Researcher: What is the target, and where is its binding site?

Modeller: It is an acylphosphatase from Lactobacillales. The site is a mostly helical surface with an adjoining loop. All structures and outcomes here are computed, with each design judged on its predicted interface rather than by measurement.

Researcher: The target sequence is: MRAVTLKATGRVQGVGFRWATKVAADKCGVNGIVRNLMDGSVFIEAEGEDQRVQVFIDVVRQSPTDFGKVKHLEVHEVEPQNYHDFRITN

The starting nanobody, our first baseline, is: QVQLQESGGGLVQPGGSLRLSCAASGFTGTIYLAGWFRQAPGKEREFVAASIDVVDRTNYADSVKGRFTISTDNAKNTVYLQMNSLNSGDTAVYYCAASGRVDFRDPRESAYEYWGQGTQVTVSS

Structure prediction before any mutation:
């Protein structure tokens, strides 16, 4: 079990980024949330099996949509929140 | 100790078909990035096809589009390349490559952690 928070900075709002992130999370088999922040970044919580979480991070870093671009990705290890799905919360 | 082993190569007439298989052993995770490369005598190894399961995408070299299909069977840890309408330009050693990480924006050889030893495909009349 591995849990992380991600903060993606770049062209990540208004480009379908959150939806594409949810699709990627579901395909990776990770649970958590994704939401827009007021500073124009996207905040993500993701938890699951270690390799699946790492693959999810790799996808987010490269942007899960062709219309987005992640210039910077902050990654922090955190305690699991025990999510049962992956949802868009804002 | 991840090992990739190609099979299914051989001699085929122009217009024929072959199906290449690549079995992964010692791999405890999931194959998220799988690819095929080929090298003809005296030439550099070139990209043929890639499957990026996590984003549900496949990529093909222009020279094989419409004729080749990459697929994976995660239950068997096996990668396939269905090759149809073969011509003499397809004669090469075909290499399987795989990774448990993903770099789908630039599917160069450096994105692949593991490589097979190759299987010969020869297309001759």
């Amino acid at each position: 079990m591995r849990a992380v928070t991600l903060k993606a900075t770049g062209r990540v709002q208004g480009v379908g980024f959150r939806w594409a992130t949810k699709v990627a999370a579901d395909k990776c088999g990770v649970n958590g949330i994704v939401r827009n922040l007021m500073d124009g970044s996207v905040f993500i919580e993701a938890e699951g099996e270690d390799q699946r979480v790492q693959v999810f991070i790799d996808v987010v870093r490269q942007s899960p949509t062709d219309f987005g671009k992640v210039k910077h990705l902050e990654v922090h290890e955190v305690e699991p929140q025990n999510y049962h799905d992956f949802r868009i919360t804002n | 100790q991840v090992q990739l082993q190609e099979s299914g190569g051989g001699l085929v007439q122009p217009g024929g078909s072959l199906r290449l298989s690549c079995a992964a052993s010692g791999f405890t995770g999931t194959i998220y990035l799988a690819g095929w490369f080929r090298q003809a005598p005296g030439k550099e190894r070139e990209f043929v096809a890639a499957s990026i399961d996590v984003v549900d995408r496949t990529n093909y070299a222009d020279s094989v589009k419409g004729r080749f299909t990459i697929s994976t069977d995660n239950a068997k840890n096996t990668v396939y390349l269905q090759m149809n309408s073969l011509n003499s330009g397809d004669t090469a050693v075909y290499y399987c490559a795989a990774s448990g990480r993903v770099d789908f924006r630039d599917p160069r050889e450096s994105a692949y952690e593991y490589w097979g030893q190759g299987t010969q495909v020869t297309v001759s009349s």

With each chain numbered sequentially, how do they meet?

Modeller: The nanobody's CDR loops cover a hydrophobic patch formed by the target's Cys28, Val55 and Val59. Around it, they make hydrogen bonds to Gln51 and Gln62 and salt bridges to Asp58 and Asp66.

Researcher: The first design is p.Val54Phe/p.Asp103Glu/p.Phe104Thr. The binder's Val54, in CDR2, rests against target Cys28 and Val59. In CDR3, Asp103 grazes Gln62, while Phe104 lies against Val59 and Gln62, with a backbone hydrogen bond to the latter.

Modeller: It ranks far worse, with no reliable pose. Phenylalanine may crowd position 54, while threonine would cover less of the patch.

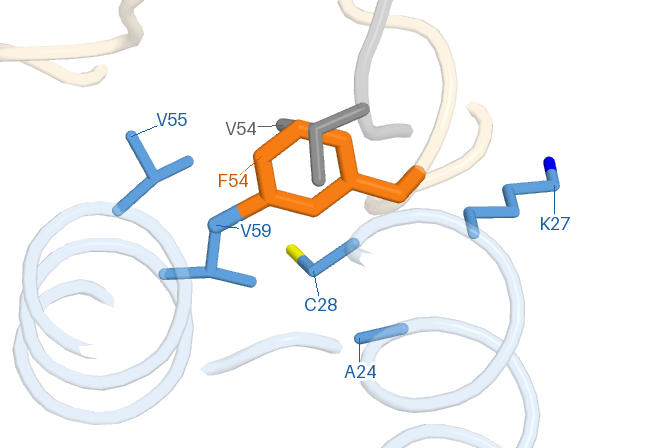
Binder mutation p.Val54Phe near target Cys28 and Val59, with the old side chain gray, the new one orange and target residues blue. In every panel, a dashed line is a polar contact in that particular model; the text goes by what most predictions agree on, which may be fewer bonds.

Researcher: What about p.Thr30Ser/p.Val54His/p.Gly100Ala? Thr30 in CDR1 and Gly100 in CDR3 make backbone hydrogen bonds to target Gln51; Val54 covers the patch.

Modeller: A large predicted loss, and the placement is uncertain. Histidine may be too polar there, or alanine may strain a backbone shape that glycine allows.

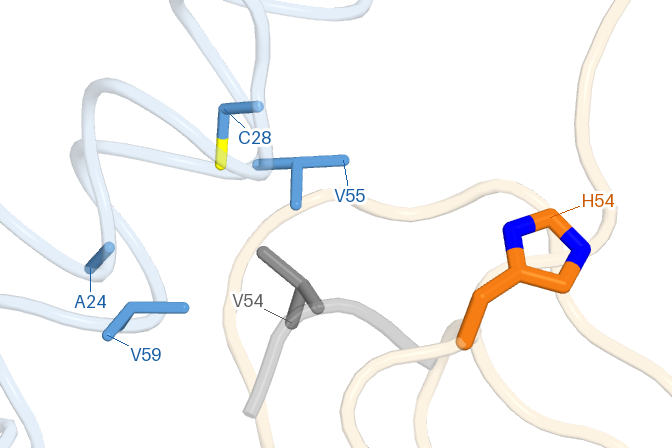
p.Val54His laid onto the baseline pose, near target Cys28 and Val59.

Researcher: And p.Thr30Tyr/p.Phe104Tyr, at the residues bonded to target Gln51 and Gln62?

Modeller: This ranks far worse, without a dependable pose. Position 30 may lack room for a ring, or the added hydroxyl at 104 may be costly to bury.

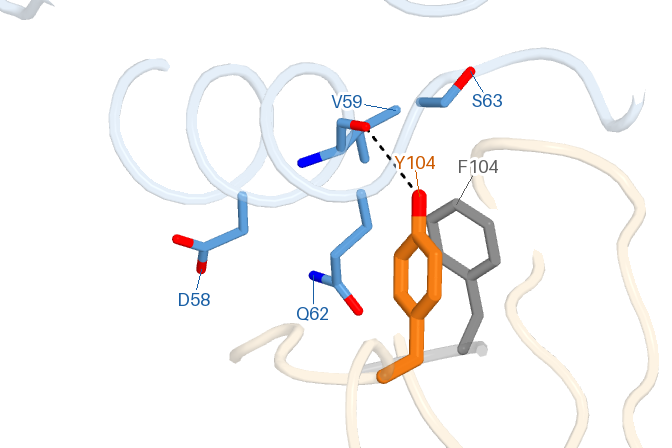
p.Phe104Tyr beside target Val59 and Gln62.

Researcher: Next is p.Phe27Glu/p.Gly29Tyr/p.Phe104Ala. Phe27 and Gly29, in CDR1, only brush target Gln51, whereas Phe104 leans on Val59 and Gln62.

Modeller: The predicted loss is large, and no convincing complex forms. Removing the ring at 104 plausibly sacrifices packing, though CDR1 could also be distorted.

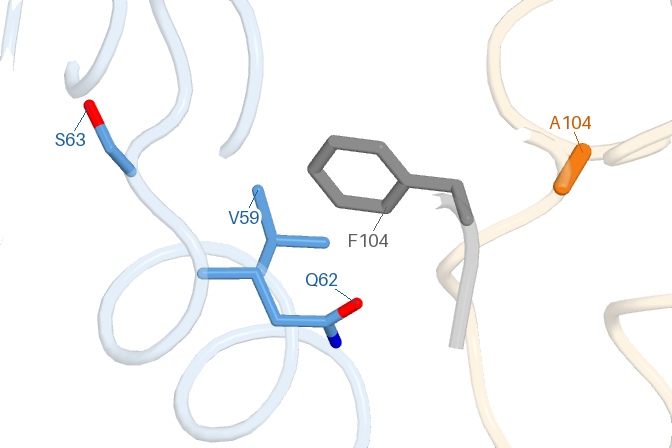
p.Phe104Ala laid onto the baseline pose, near target Val59 and Gln62.

Researcher: How does p.Val54Asp/p.Phe104Ile/p.Arg105Val fare? Besides two patch contacts, it replaces CDR3's Arg105, which hydrogen-bonds to target Gln62 and Ser63 and pairs with Asp66.

Modeller: It ranks far worse, with its position unresolved. Aspartate would put charge against a hydrophobic surface, and valine cannot form arginine's salt bridge.

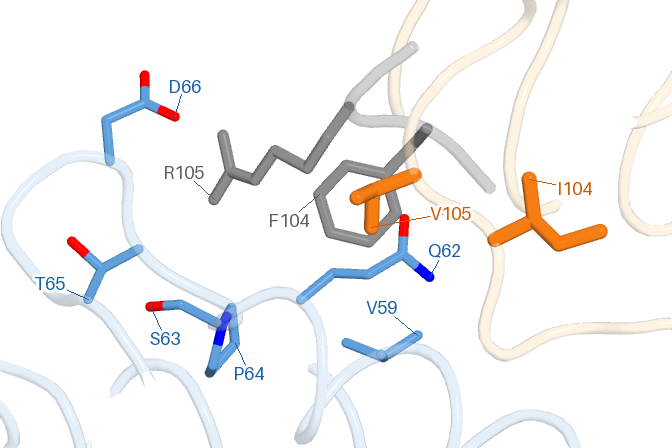
p.Phe104Ile/p.Arg105Val laid onto the baseline pose, near target Val59, Gln62 and Asp66.

Researcher: Consider p.Arg101Asn/p.Arg105Asp/p.Asp106Ile, all in CDR3. Arg101 lies along target Gln54 and pairs with Asp58, Arg105 pairs with Asp66, and Asp106 has no stable contact.

Modeller: That brings a large predicted loss and no trustworthy pose. Both positive charges disappear, and Asp105 may repel the target's Asp66.

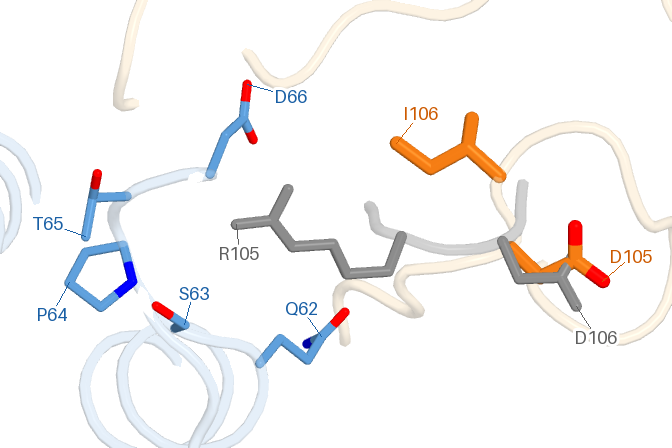
p.Arg105Asp/p.Asp106Ile laid onto the baseline pose, near target Gln62 and Asp66.

Researcher: Then p.Val54Ile/p.Arg101Ser, at the contacts with target Cys28 and Val59, and with Gln54 and Asp58?

Modeller: It ranks worse, and the pose is doubtful. Serine cannot replace the salt bridge, although isoleucine's extra carbon might also matter.

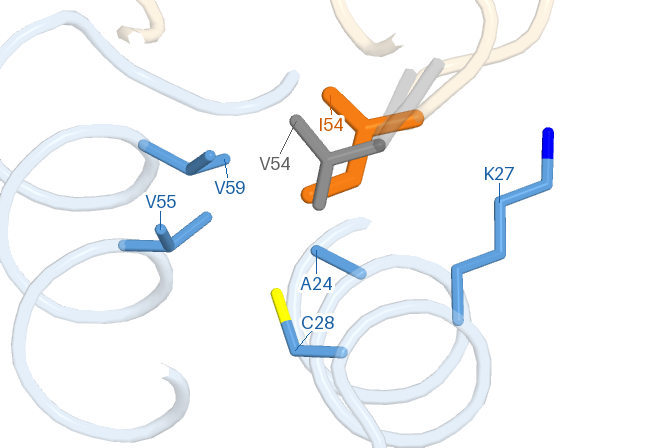
p.Val54Ile beside target Lys27, Cys28 and Val59.

Researcher: What of p.Thr30Lys/p.Val54Gln/p.Arg105Gln? The old residues meet target Gln51, the patch and the Asp66 loop, respectively.

Modeller: The prediction is a large loss, with no settled placement. A polar amide on the patch and a missing positive charge near Asp66 could both contribute.

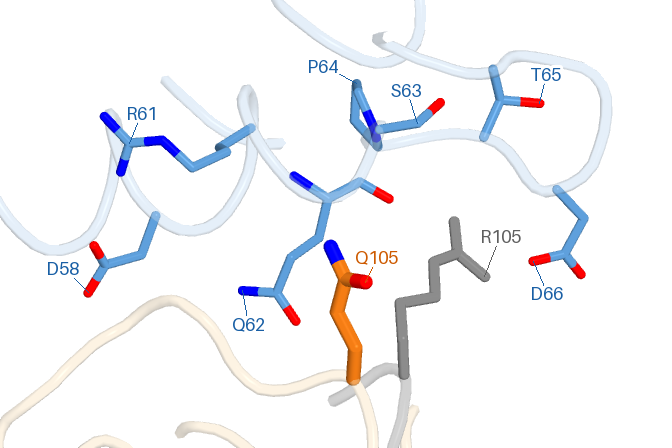
p.Arg105Gln laid onto the baseline pose, near target Gln62, Ser63 and Asp66.

Researcher: Now p.Thr30Ile/p.Asp106Thr/p.Pro107Arg. Thr30 has its backbone bond to target Gln51, while CDR3's Asp106 and Pro107 make no lasting contact.

Modeller: This ranks far better and becomes the baseline. Ile30 keeps the bond, and Thr106 and Arg107 have no stable target contact. Val54 loses its packing against Val59, and Arg105 loosens its hold on Gln62. These contacts do not explain the gain; a change in CDR3's preferred shape is one possibility.

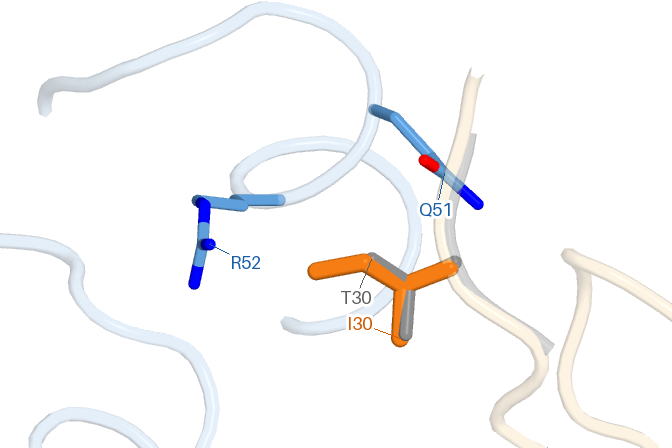
p.Thr30Ile beside target Gln51 and Arg52.

Researcher: From there, p.Ile30Leu/p.Arg101His? Ile30 bonds to target Gln51, and Arg101 engages Gln54 and Asp58.

Modeller: A large predicted loss. Leu30 merely skims Gln51 and Arg52, His101 has no steady contact, and the binder's Val102 loses a backbone bond to Asp58. Histidine, shorter and mostly neutral, is probably a poor substitute for arginine, but leucine may share responsibility.

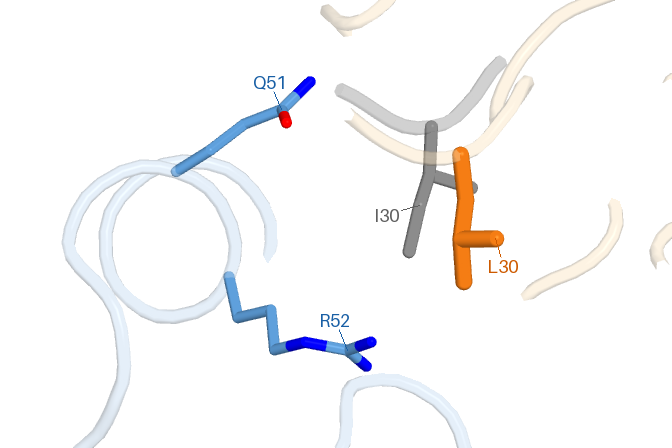
p.Ile30Leu beside target Gln51 and Arg52.

Researcher: Take p.Gly29Thr/p.Asp53Glu/p.Asp56Asn. Gly29 grazes target Gln51. In CDR2, Asp53 grazes Lys27, and Asp56 forms a salt bridge with it in this baseline.

Modeller: The design ranks better and is carried forward. All the new residues touch only lightly, so the salt bridge is gone, and the binder's Val54 stops packing against target Val55. The contacts leave this gain unexplained.

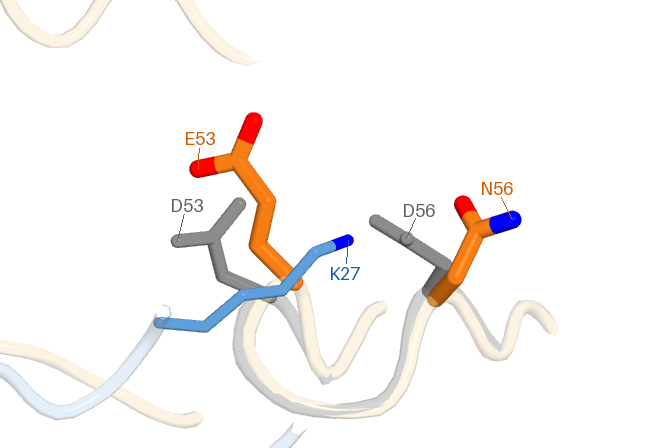
p.Asp53Glu/p.Asp56Asn beside target Lys27.

Researcher: And p.Leu33Gln/p.Asn56Asp? Leu33, in CDR1, has no persistent target contact, and Asn56 just brushes Lys27.

Modeller: That is a predicted gain, making it the new baseline. Asp56 restores the salt bridge, while Gln33 has no steady contact. Charge pairing may help, but the previous design improved while losing it, so Gln33 could be contributing indirectly.

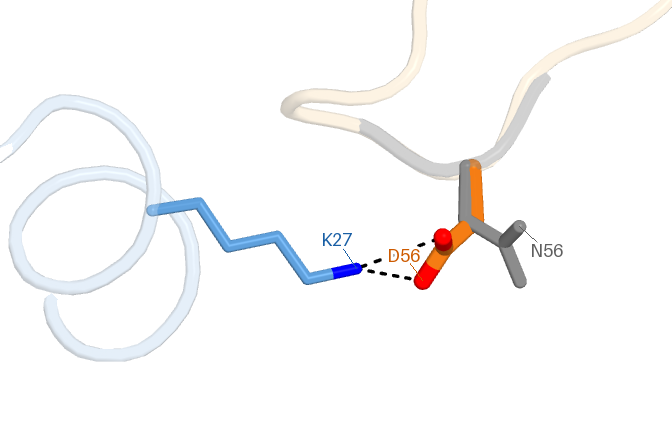
p.Asn56Asp beside target Lys27.

Researcher: What happens with p.Tyr32Arg/p.Glu53Asn/p.Val102Ala? CDR1's Tyr32 rests on target Gln51 and Val55, Glu53 grazes Lys27, and Val102's backbone bonds to Asp58 and Gln62.

Modeller: It ranks far worse, and the nanobody shifts. Arg32 and Asn53 make only glancing contacts, Ala102 keeps only the Asp58 bond, and Ile30 releases Gln51. The binder's Val54 slides from Lys27 and Cys28 to Gln51 and Arg52. The tyrosine ring may have helped hold the pose.

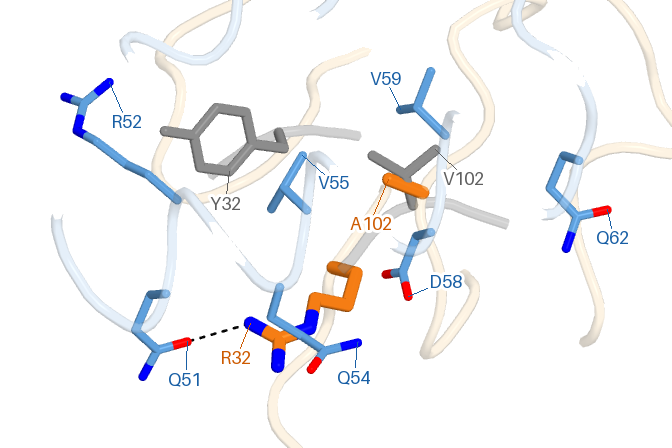
p.Tyr32Arg/p.Val102Ala near target Gln51, Val55, Asp58 and Gln62.

Researcher: Next, p.Ile30Val/p.Asp56Phe/p.Asp103Asn. The old residues bond to target Gln51, pair with Lys27 and graze Gln62, respectively.

Modeller: The ranking is about level, so the baseline stays. Val30 keeps the backbone bond, Phe56 lies against Lys27, and Asn103 still grazes Gln62. Packing along lysine's hydrocarbon stem may substitute for pairing with its charge.

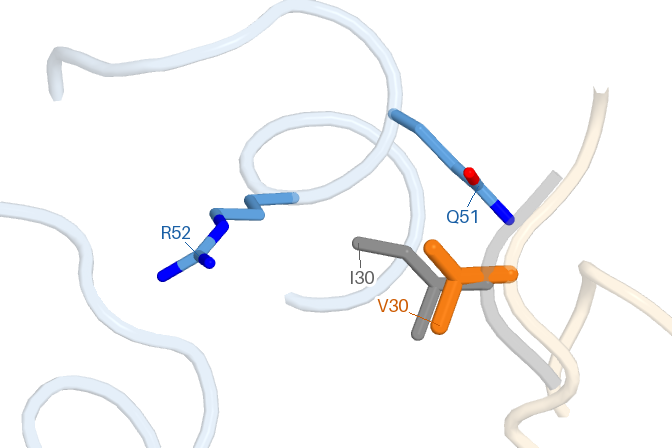
p.Ile30Val beside target Gln51 and Arg52.

Researcher: How about p.Thr29Ile/p.Glu53Arg/p.Arg101Tyr? Thr29 and Glu53 lightly touch target Gln51 and Lys27, while Arg101 holds Gln54 and Asp58.

Modeller: The predicted loss is large. Ile29 gains packing against Gln51, but Tyr101 only brushes Asp58. The missing salt bridge is a likely cause, and Arg53 also brings like charge near Lys27.

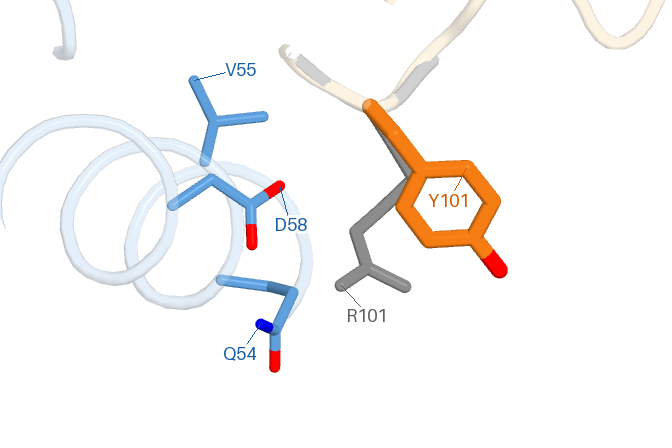
p.Arg101Tyr beside target Gln54 and Asp58.

Researcher: And p.Ile30Gln/p.Asp56Met/p.Asp103Asn, at the Gln51 backbone bond, the Lys27 salt bridge and the light Gln62 contact?

Modeller: It ranks much the same and is not adopted. Gln30 retains the bond, Met56 rests along Lys27, and Asn103 remains peripheral. A bond made through the backbone can plausibly survive quite different side chains.

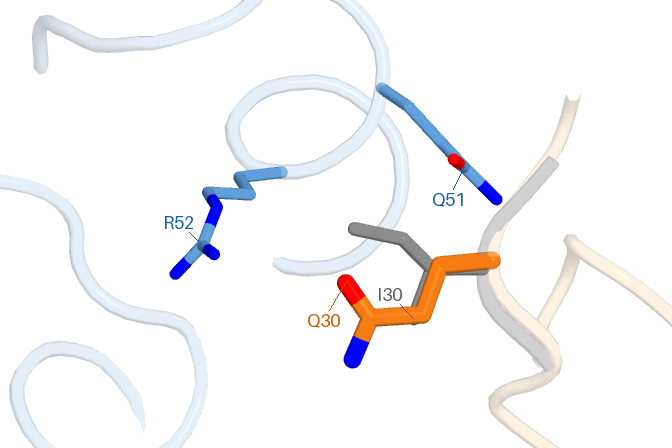
p.Ile30Gln beside target Gln51 and Arg52.

Researcher: What about p.Ile30Val/p.Val54Ser/p.Arg101Lys? Ile30 bonds to target Gln51, Val54 now sits against Lys27 and Cys28, and Arg101 pairs with Asp58.

Modeller: This ranks far worse. Val30 keeps its bond, but Ser54 only skims the patch and Lys101 scarcely reaches Asp58. Since Val30 was tolerated earlier, the other mutations look responsible: serine offers little hydrophobic surface, and lysine lacks arginine's broad hydrogen-bonding tip.

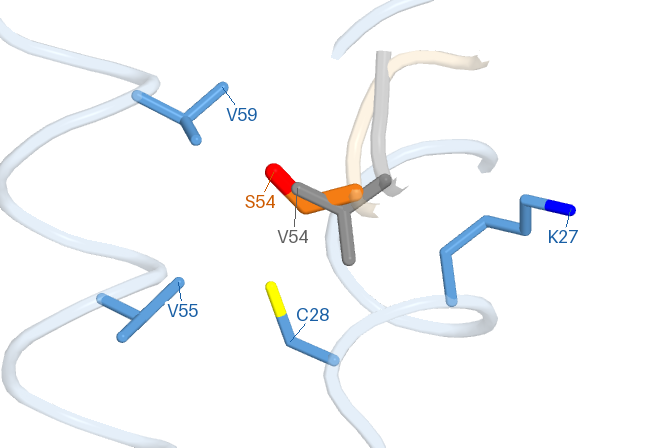
p.Val54Ser beside target Lys27, Cys28, Val55 and Val59.

Researcher: Which design is best overall?

Modeller: The one carrying p.Gly29Thr/p.Thr30Ile/p.Leu33Gln/p.Asp53Glu/p.Asp106Thr/p.Pro107Arg. It ranks far better than the start and has a confidently predicted interface, though actual binding is unknown.

Its sequence is: QVQLQESGGGLVQPGGSLRLSCAASGFTTIIYQAGWFRQAPGKEREFVAASIEVVDRTNYADSVKGRFTISTDNAKNTVYLQMNSLNSGDTAVYYCAASGRVDFRTRRESAYEYWGQGTQVTVSS

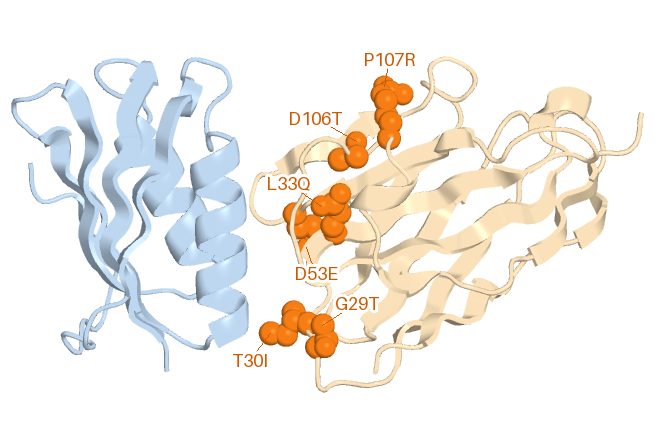
The final complex, with the target pale blue, the binder pale orange and side chains that differ from the start as orange spheres.

Researcher: So what does this target want from a binder?

Modeller: The predictions favor hydrophobic cover with charge pairing around it. On the binder, that means small, nonpolar Val54 against target Lys27 and Cys28, Val55 against Val59, and aromatic rings at 32 and 104 against target Val55 and Val59, respectively. Arg101 and Arg57 meet the target's Asp58 and Asp66, although position 57 is never varied. Backbone bonds from 30 and 100 to Gln51, and from 102 and 104 to Gln62, appear to secure the loops.

There is latitude at 30, which accepts isoleucine, valine or glutamine, and at 56, where aspartate, phenylalanine or methionine can meet Lys27. The predictions also favor keeping Thr106 and Arg107, which arrive with Ile30 in the largest gain. They argue against bulky or polar residues at 54 and against replacing Arg101 or Phe104, even conservatively. Every design changing those positions, or Arg105, ranks worse, but always alongside other mutations, so each residue's importance remains an inference.